The starting design is a 70-residue minibinder that lays two helices against its target, a DUF2750 domain-containing protein from Gammaproteobacteria. The complexes are modelled, and every verdict on binding comes from scoring those modelled interfaces; nothing here is measured.

Target sequence: MDMTDFSSLDPAMQGFLQEAVENGTVYALQDDEGWALTESTEDPDVMVLPLWSSVEGADAAATGEWSIYSSTAIALDELLEDWLPGLQQDGLRVGVNWDAALDGVELPPLELQADLEAVIVAADESGLWDDDDESDGASP
Starting binder sequence: MSEKEMLKMQAKMVVLYFFEERKEMRESYKENKEYMTEEEKKEFYEMMEDFYKSFLFNVQELLKKIKEAQ

Predicted starting complex, target first:
């Protein structure tokens, strides 16, 4: 059983997880005042930060009322180490690969963090869990 | 089998267990959420939060041990 056994997940979520881990980057929308947020469809007291695994997806969502926003890259390690823990502590949810109508899956940041870490472990065909910032093997 | 290889196997088993348990919990929630009170939904989210925290701790500890085993 591996990463391809996500067949029960929403296709947009599956694509987000695979592409984010493969590319090491995700995208959010921001303007000069802050990040684009919207109300959760499940709980109107909760705000959602939408994320995309591609700049094309993020740009496609920056229409209508959201045309004032621009896509901004977030490194995957910053997402995992800083963003998702902070969003969880602040009680926000995240959206993943929402379409241009801002339709899609929302979930707790901690769940997304767990899913990404699980995909990283499952996808270690290139030695990803032997991080590049190890100093051993530096050229003499 | 080396210690590093055993730790990598353990990490993959933890991840497989995580996917199976998460799937079961999500399917149960999806089937039952329209019958749940707001308090019951809150309790479910707290249970899910604990589940994810436990998984993250276990995986991060295993990854640390794998790096140290080099």
């Amino acid at each position: 059983m591996d990463m391809t056994d996500f067949s029960s997940l929403d296709p947009a979520m599956q694509g987000f997880l695979q592409e984010a881990v493969e590319n090491g980057t995700v995208y959010a929308l921001q303007d000069d005042e802050g990040w684009a947020l919207t109300e959760s469809t499940e709980d109107p007291d909760v705000m959602v930060l939408p994320l995309w695994s591609s700049v094309e997806g993020a740009d496609a969502a920056a229409t209508g009322e959201w045309s004032i926003y621009s896509s901004t890259a977030i490194a995957l390690d910053e997402l995992l180490e800083d963003w998702l823990p902070g969003l969880q502590q602040d009680g926000l949810r995240v959206g993943v690969n929402w379409d241009a109508a801002l339709d899609g899956v929302e979930l707790p940041p901690l769940e997304l963090q767990a899913d990404l870490e699980a995909v990283i472990v499952a996808a270690d065909e290139s030695g990803l869990w032997d991080d590049d910032d190890e100093s051993d093997g530096a050229s003499p | 089998m080396s210690e590093k290889e055993m730790l990598k196997m353990q990490a993959k088993m933890v991840v497989l267990y995580f996917f199976e348990e998460r799937k079961e919990m999500r399917e149960s929630y999806k089937e039952n959420k329209e019958y749940m009170t707001e308090e019951e939904k809150k309790e479910f989210y707290e249970m899910m939060e604990d589940f994810y925290k436990s998984f993250l701790f276990n995986v991060q500890e295993l990854l640390k041990k794998i790096k140290e085993a080099q």

The surface the binder covers is mostly helical, with a short loop around the target's F6 to L9. It mixes small and greasy residues (the target's L110, A114, A118 and V121) with acidic ones (its E111, D115, E117 and E125). In the starting model, binder residues V15, F18, F19, F55 and L56 fill the nonpolar middle. Binder R22 and R26 form salt bridges with the target's D115 and E111, and binder Y52 both packs on L110, E111 and A114 and hydrogen-bonds to E111. At one end, binder K8, K12, L63 and I66 lean on the target's W129. Each mutant below is compared with the incumbent, the best design so far.

What is the net effect on binding when the incumbent takes the helix 1 swap F18L?

Prediction: A net loss in binding. Binder F18 packs on the target's A114 and A118; L18 makes only slight contact there and with D115. The pose also shifts, and K8 lets go of W129. Leucine is smaller than phenylalanine and lacks its ring, so it probably fills this site less well. The incumbent stays.

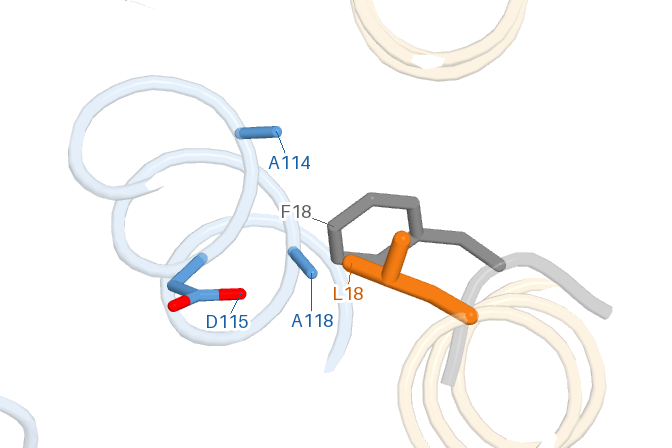
Old side chains are gray, new ones orange and the target blue: F18L, with target residues A114, D115 and A118. Throughout, dashed lines are the polar contacts of just the one model drawn; the discussion ignores those that don't recur across predictions.

Does the F19V mutant, one position along helix 1, bind the target more or less avidly than the incumbent?

Prediction: About equally avidly. F19 packs on the target's F6 and A118, whereas V19 packs on T4 in a shifted pose. Binder Y52 loses its hydrogen bond to E111, while V15 and L16 pick up T4 and M3. The new nonpolar contacts may offset the lost ones. With no gain, the swap is not kept.

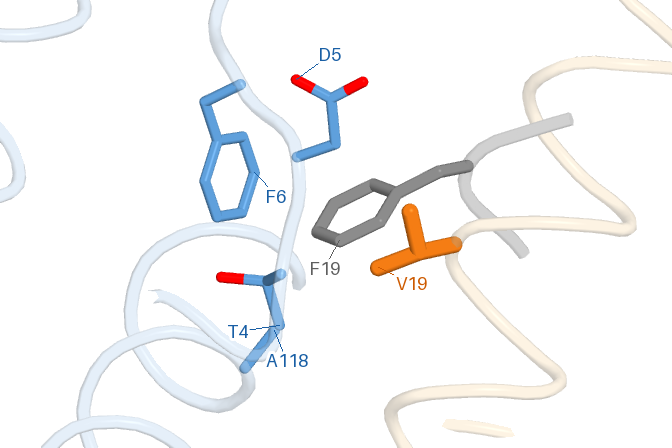
F19V, shown with target residues T4, D5, F6 and A118.

Should the double mutant F18L and L56F, with one swap on each helix, be considered a gain-of-binding variant?

Prediction: No, it loses binding, and by a wide margin. In the incumbent, L56 reaches the target's L110, Q113, A114 and E117, beside F18 on A114 and A118. The model finds no dependable placement for the mutant. F18L alone costs less than this, so L56F probably adds harm, perhaps because phenylalanine is too bulky for the spot. The incumbent stands.

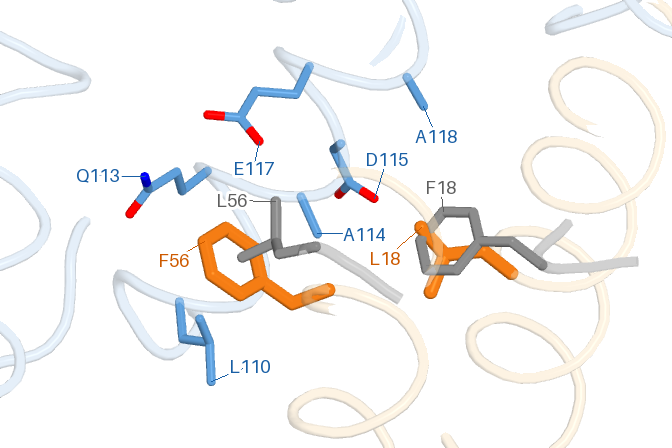
F18L and L56F, with target residues L110, Q113, A114, D115, E117 and A118.

Does binding rise after the paired helix 2 swaps E49K and L56F?

Prediction: No, it falls steeply. E49 packs on the target's L110, and L56 covers L110, Q113, A114 and E117; with both changed, the docked arrangement is no longer reliable. Bulk at position 56 is again a plausible problem, but E49K changes too, so the blame can't be divided. Neither swap is carried forward.

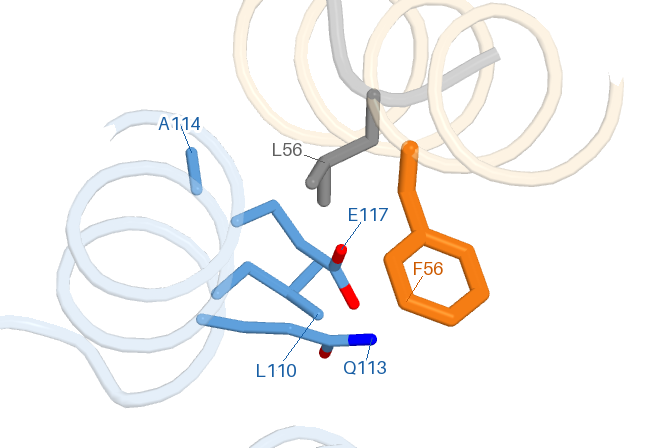
L56F, with target residues L110, Q113, A114 and E117.

Is binding preserved in the mutant carrying F55I and L56M, neighbours on helix 2?

Prediction: No, it's greatly reduced. F55 packs on the target's A114 and A118, next to L56 with its four contacts. Both replacements are nonpolar, yet the model loses its confident pose. Greasiness alone therefore seems insufficient here, and shape probably matters too, though the pair doesn't show which swap hurts more. The incumbent is unchanged.

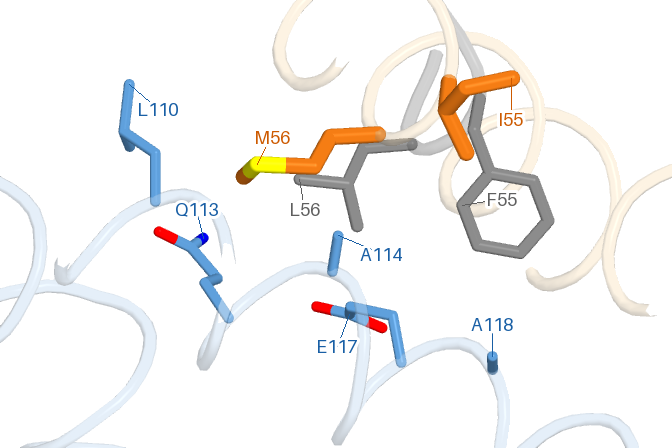
F55I and L56M, with target residues L110, Q113, A114, E117 and A118.

Is the helix 1 mutant K12N an upgrade or a downgrade?

Prediction: An upgrade. K12 packs on the target's W129, while N12 only grazes V121. K8 and L63 also leave W129, and Y52 loses its hydrogen bond to E111. On paper that is a list of losses, so the contacts don't explain the gain. K12N becomes part of the new incumbent.

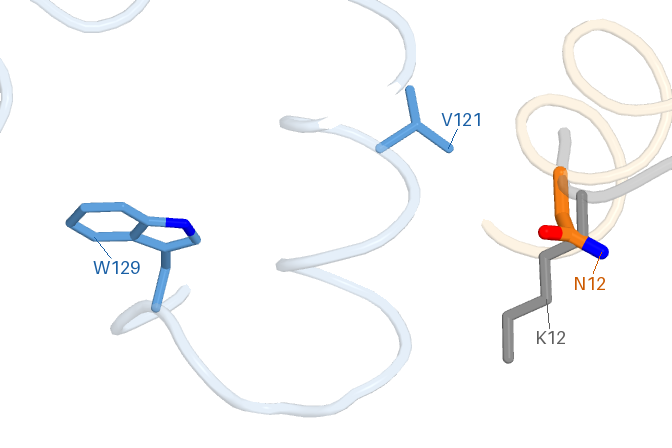
K12N, with target residues V121 and W129.

What is the net effect of adding F19Y and F55W, one aromatic swap on each helix?

Prediction: A large net loss in binding. F19 packs on the target's F6 and A118, and F55 on A114 and A118. Both new residues keep an aromatic ring, but the model can't settle on an interface. Each is larger than the phenylalanine it replaces, so crowding is a reasonable guess, with the two effects unseparated. Both swaps are dropped.

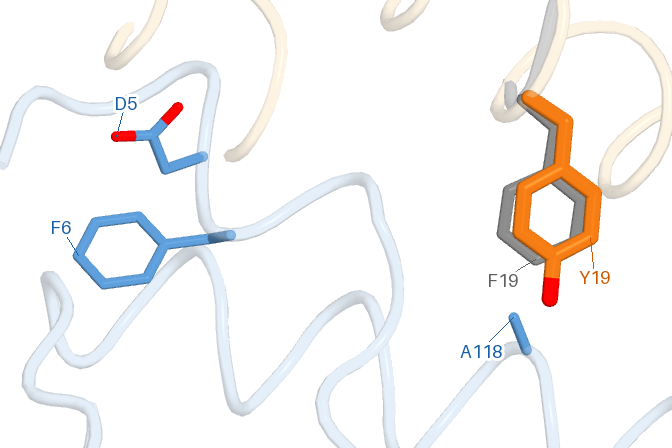
F19Y, with target residues D5, F6 and A118.

Does the V15R and Y52S mutant bind more or less avidly than the incumbent?

Prediction: Far less avidly. V15 sits on the target's A118 and V121, and Y52 on L110, E111 and A114. The mutant has no trustworthy docked pose. It puts a charge where a small nonpolar side chain was and removes a large aromatic one; either could plausibly do the damage. The incumbent holds.

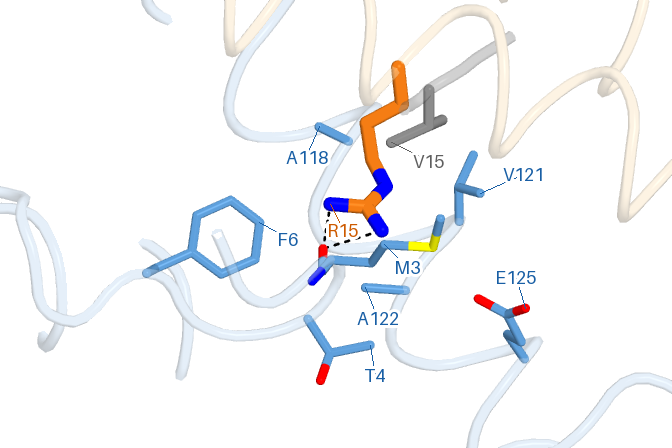
V15R, with target residues M3, T4, F6, A118, V121, A122 and E125.

Should E49D, a helix 2 swap that keeps the charge but shortens the side chain, be considered a gain-of-binding variant?

Prediction: No, it loses binding. E49 makes only light contact with the target's Q88 and L110 in this incumbent. D49 hydrogen-bonds to Q88, and Y52 regains its bond to E111, though the pose shifts. Those look like improvements, so the contacts don't account for the loss. The swap is not kept.

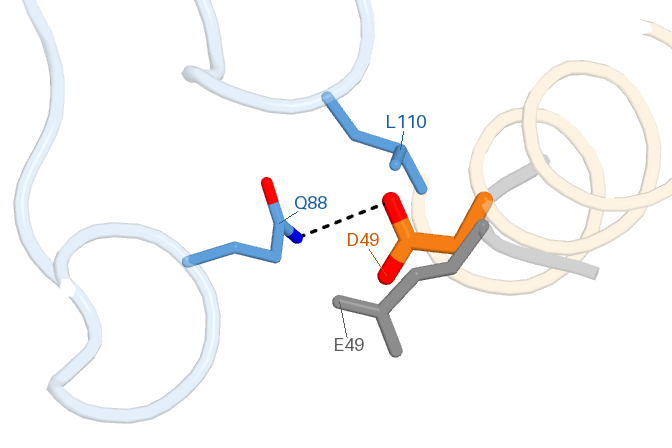
E49D, with target residues Q88 and L110.

Does binding rise after the helix 1 swaps V15D and F19T?

Prediction: No, it falls sharply. V15 packs on the target's A118 and V121, and F19 on F6 and A118; the mutant's placement is unreliable. Both swaps replace nonpolar side chains with more polar ones, and a negative charge near an acidic target is probably unwelcome. Their shares can't be told apart. The incumbent remains.

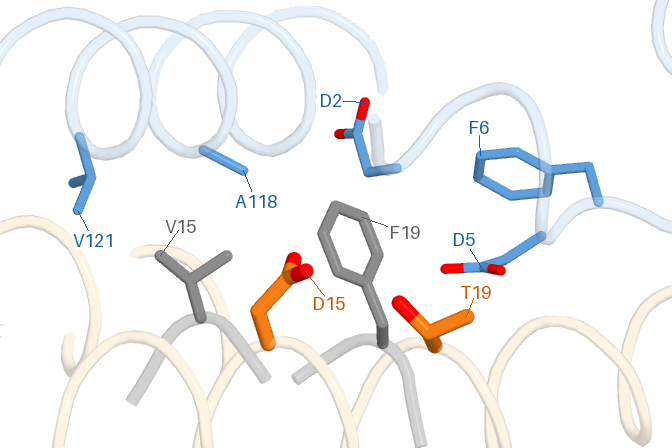
V15D and F19T, with target residues D2, D5, F6, A118 and V121.

Is binding preserved in the mutant with L16Q on helix 1 and E49V on helix 2?

Prediction: No, it's heavily reduced. This is surprising, because in the incumbent L16 has no lasting contact with the target and E49 only brushes Q88 and L110. The model loses its dependable pose, but the lost contacts are too few to say why, or which swap is responsible. Neither is carried forward.

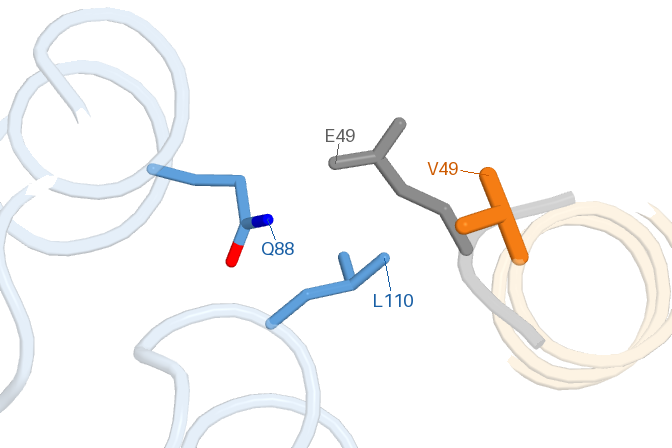
E49V, with target residues Q88 and L110.

Is the mutant with R22K on helix 1 and V59I on helix 2 an upgrade or a downgrade?

Prediction: An upgrade. R22 has a salt bridge with the target's D115; K22 bridges both D115 and E111. V59 lightly touches E117 and V121, while the larger I59 packs on V121. Added charge pairing and added nonpolar contact may both help, though the pose shifts and the two swaps aren't tested apart. Both enter the new incumbent.

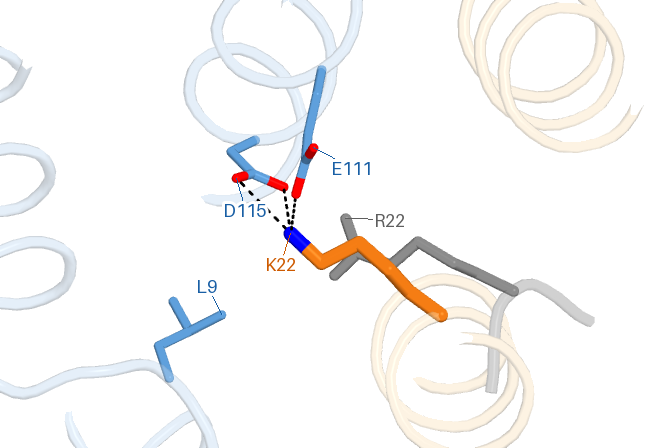
R22K, with target residues L9, E111 and D115.

What is the net effect of R26K on helix 1 together with L63R on helix 2?

Prediction: A net gain in binding. In this incumbent R26 barely meets the target's E111, and L63 has only faint contact with E117 and V121. K26 forms a salt bridge with E111; R63 forms one with E117 and still packs on V121. N12 also gains a hydrogen bond to E125. Positive charges facing acidic residues probably help, but the pair shares the credit. Both swaps are kept.

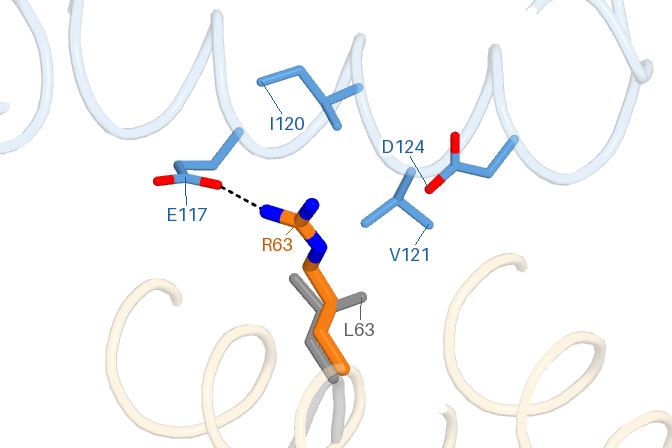
L63R, with target residues E117, I120, V121 and D124.

Does E49D, tried again on this newer incumbent, bind more or less avidly?

Prediction: About equally avidly. E49 and D49 both pack on the target's L110, although L56 loses its own contact with that residue. The same swap costs binding in the earlier background, so its effect seems to depend on the surrounding design. The incumbent keeps E49.

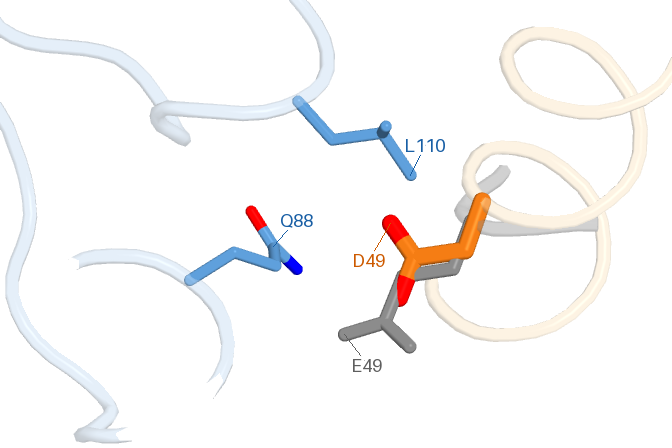
E49D in the newer background, with target residues Q88 and L110.

Should the helix 1 double mutant F19L and E31Q be considered a gain-of-binding variant?

Prediction: No, binding is neutral. F19 packs on the target's F6 and A118; L19 packs on D5 and F6. L16 gains D5, and E49 loses L110. Position 31 has no steady target contact before or after. Leucine, still nonpolar, probably serves well enough at 19. The incumbent is unchanged.

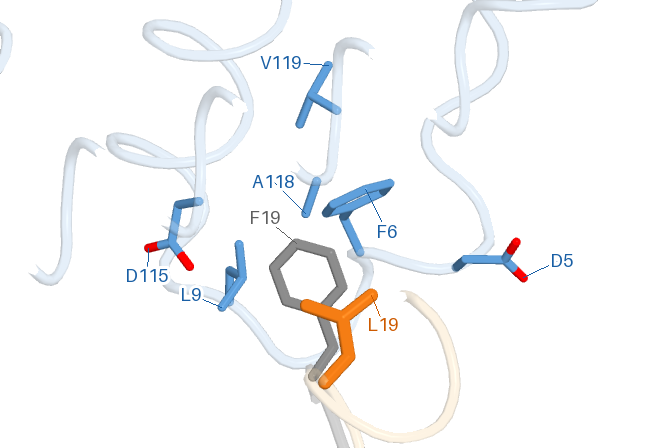
F19L, with target residues D5, F6, L9, D115, A118 and V119.

Does binding rise after the helix 2 swap Y52Q?

Prediction: No, it falls a long way. Q52 still touches the target's L110, E111 and A114, but the hydrogen bond to E111 is gone and the pose shifts. That bond is also missing from the F19V mutant, which holds level, so its loss is unlikely to be the whole story; losing the aromatic ring probably matters. Y52 stays.

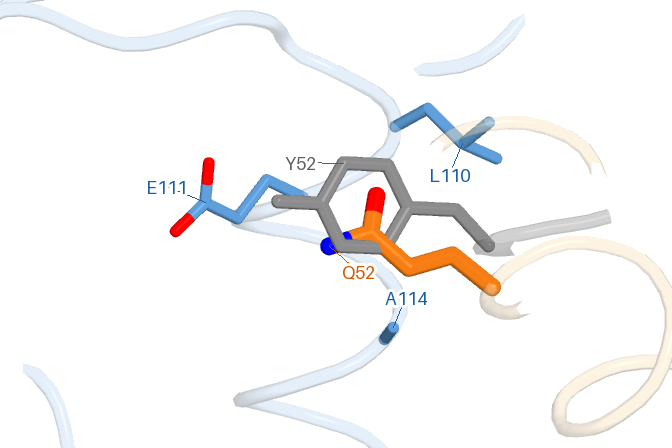
Y52Q, with target residues L110, E111 and A114.

Is binding preserved in the mutant carrying K4Y and N12S, both on helix 1?

Prediction: Yes, essentially preserved. Position 4 has no steady target contact either way. N12 hydrogen-bonds to and packs on the target's E125; S12 keeps the packing but not the bond, while F18 gains contact with D115. Serine is small and polar like asparagine, which may be why little changes. The swaps are not adopted.

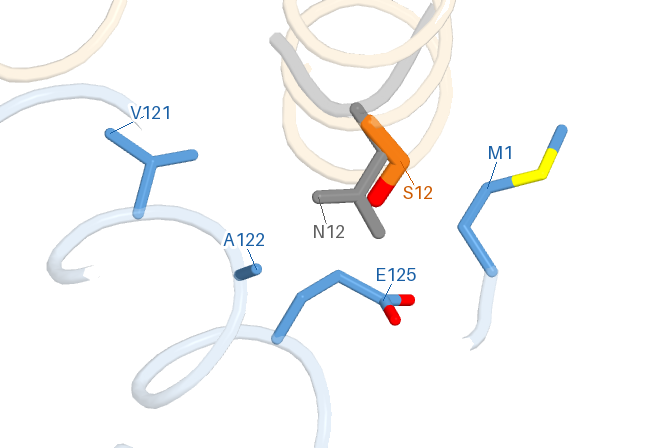
N12S, with target residues M1, V121, A122 and E125.

The best design is therefore the one carrying K12N, R22K, V59I, R26K and L63R, with a large predicted improvement over the start.

Final binder sequence: MSEKEMLKMQANMVVLYFFEEKKEMKESYKENKEYMTEEEKKEFYEMMEDFYKSFLFNIQELRKKIKEAQ

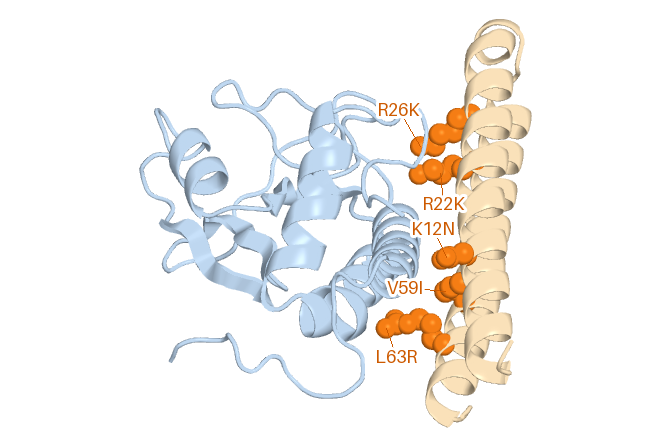
The whole final complex, target pale blue and binder pale orange, with the side chains that differ from the start as orange spheres.

What does this target want from a binder? The predictions favor a nonpolar core flanked by positive charge. In the core, F18 should stay phenylalanine, since leucine alone weakens predicted binding. Position 19 is more forgiving: valine holds level, as does leucine alongside E31Q, but threonine and tyrosine appear only in failed pairs. V15, F55 and L56 are best left alone; every pair that alters them does far worse, though none isolates the culprit. Y52 deserves the firmest protection, because Y52Q alone is very costly.

Around that core, lysine at 22 and 26 and arginine at 63 suit the target's E111, D115 and E117, and isoleucine at 59 adds packing on V121. These came in pairs, so their separate worth is unknown. At position 12, asparagine is predicted to beat lysine for reasons the contacts don't reveal. E49 is best kept, as aspartate brings no gain in either background. Above all, avoid placing charge in the nonpolar core or assuming that one greasy residue can stand in for another.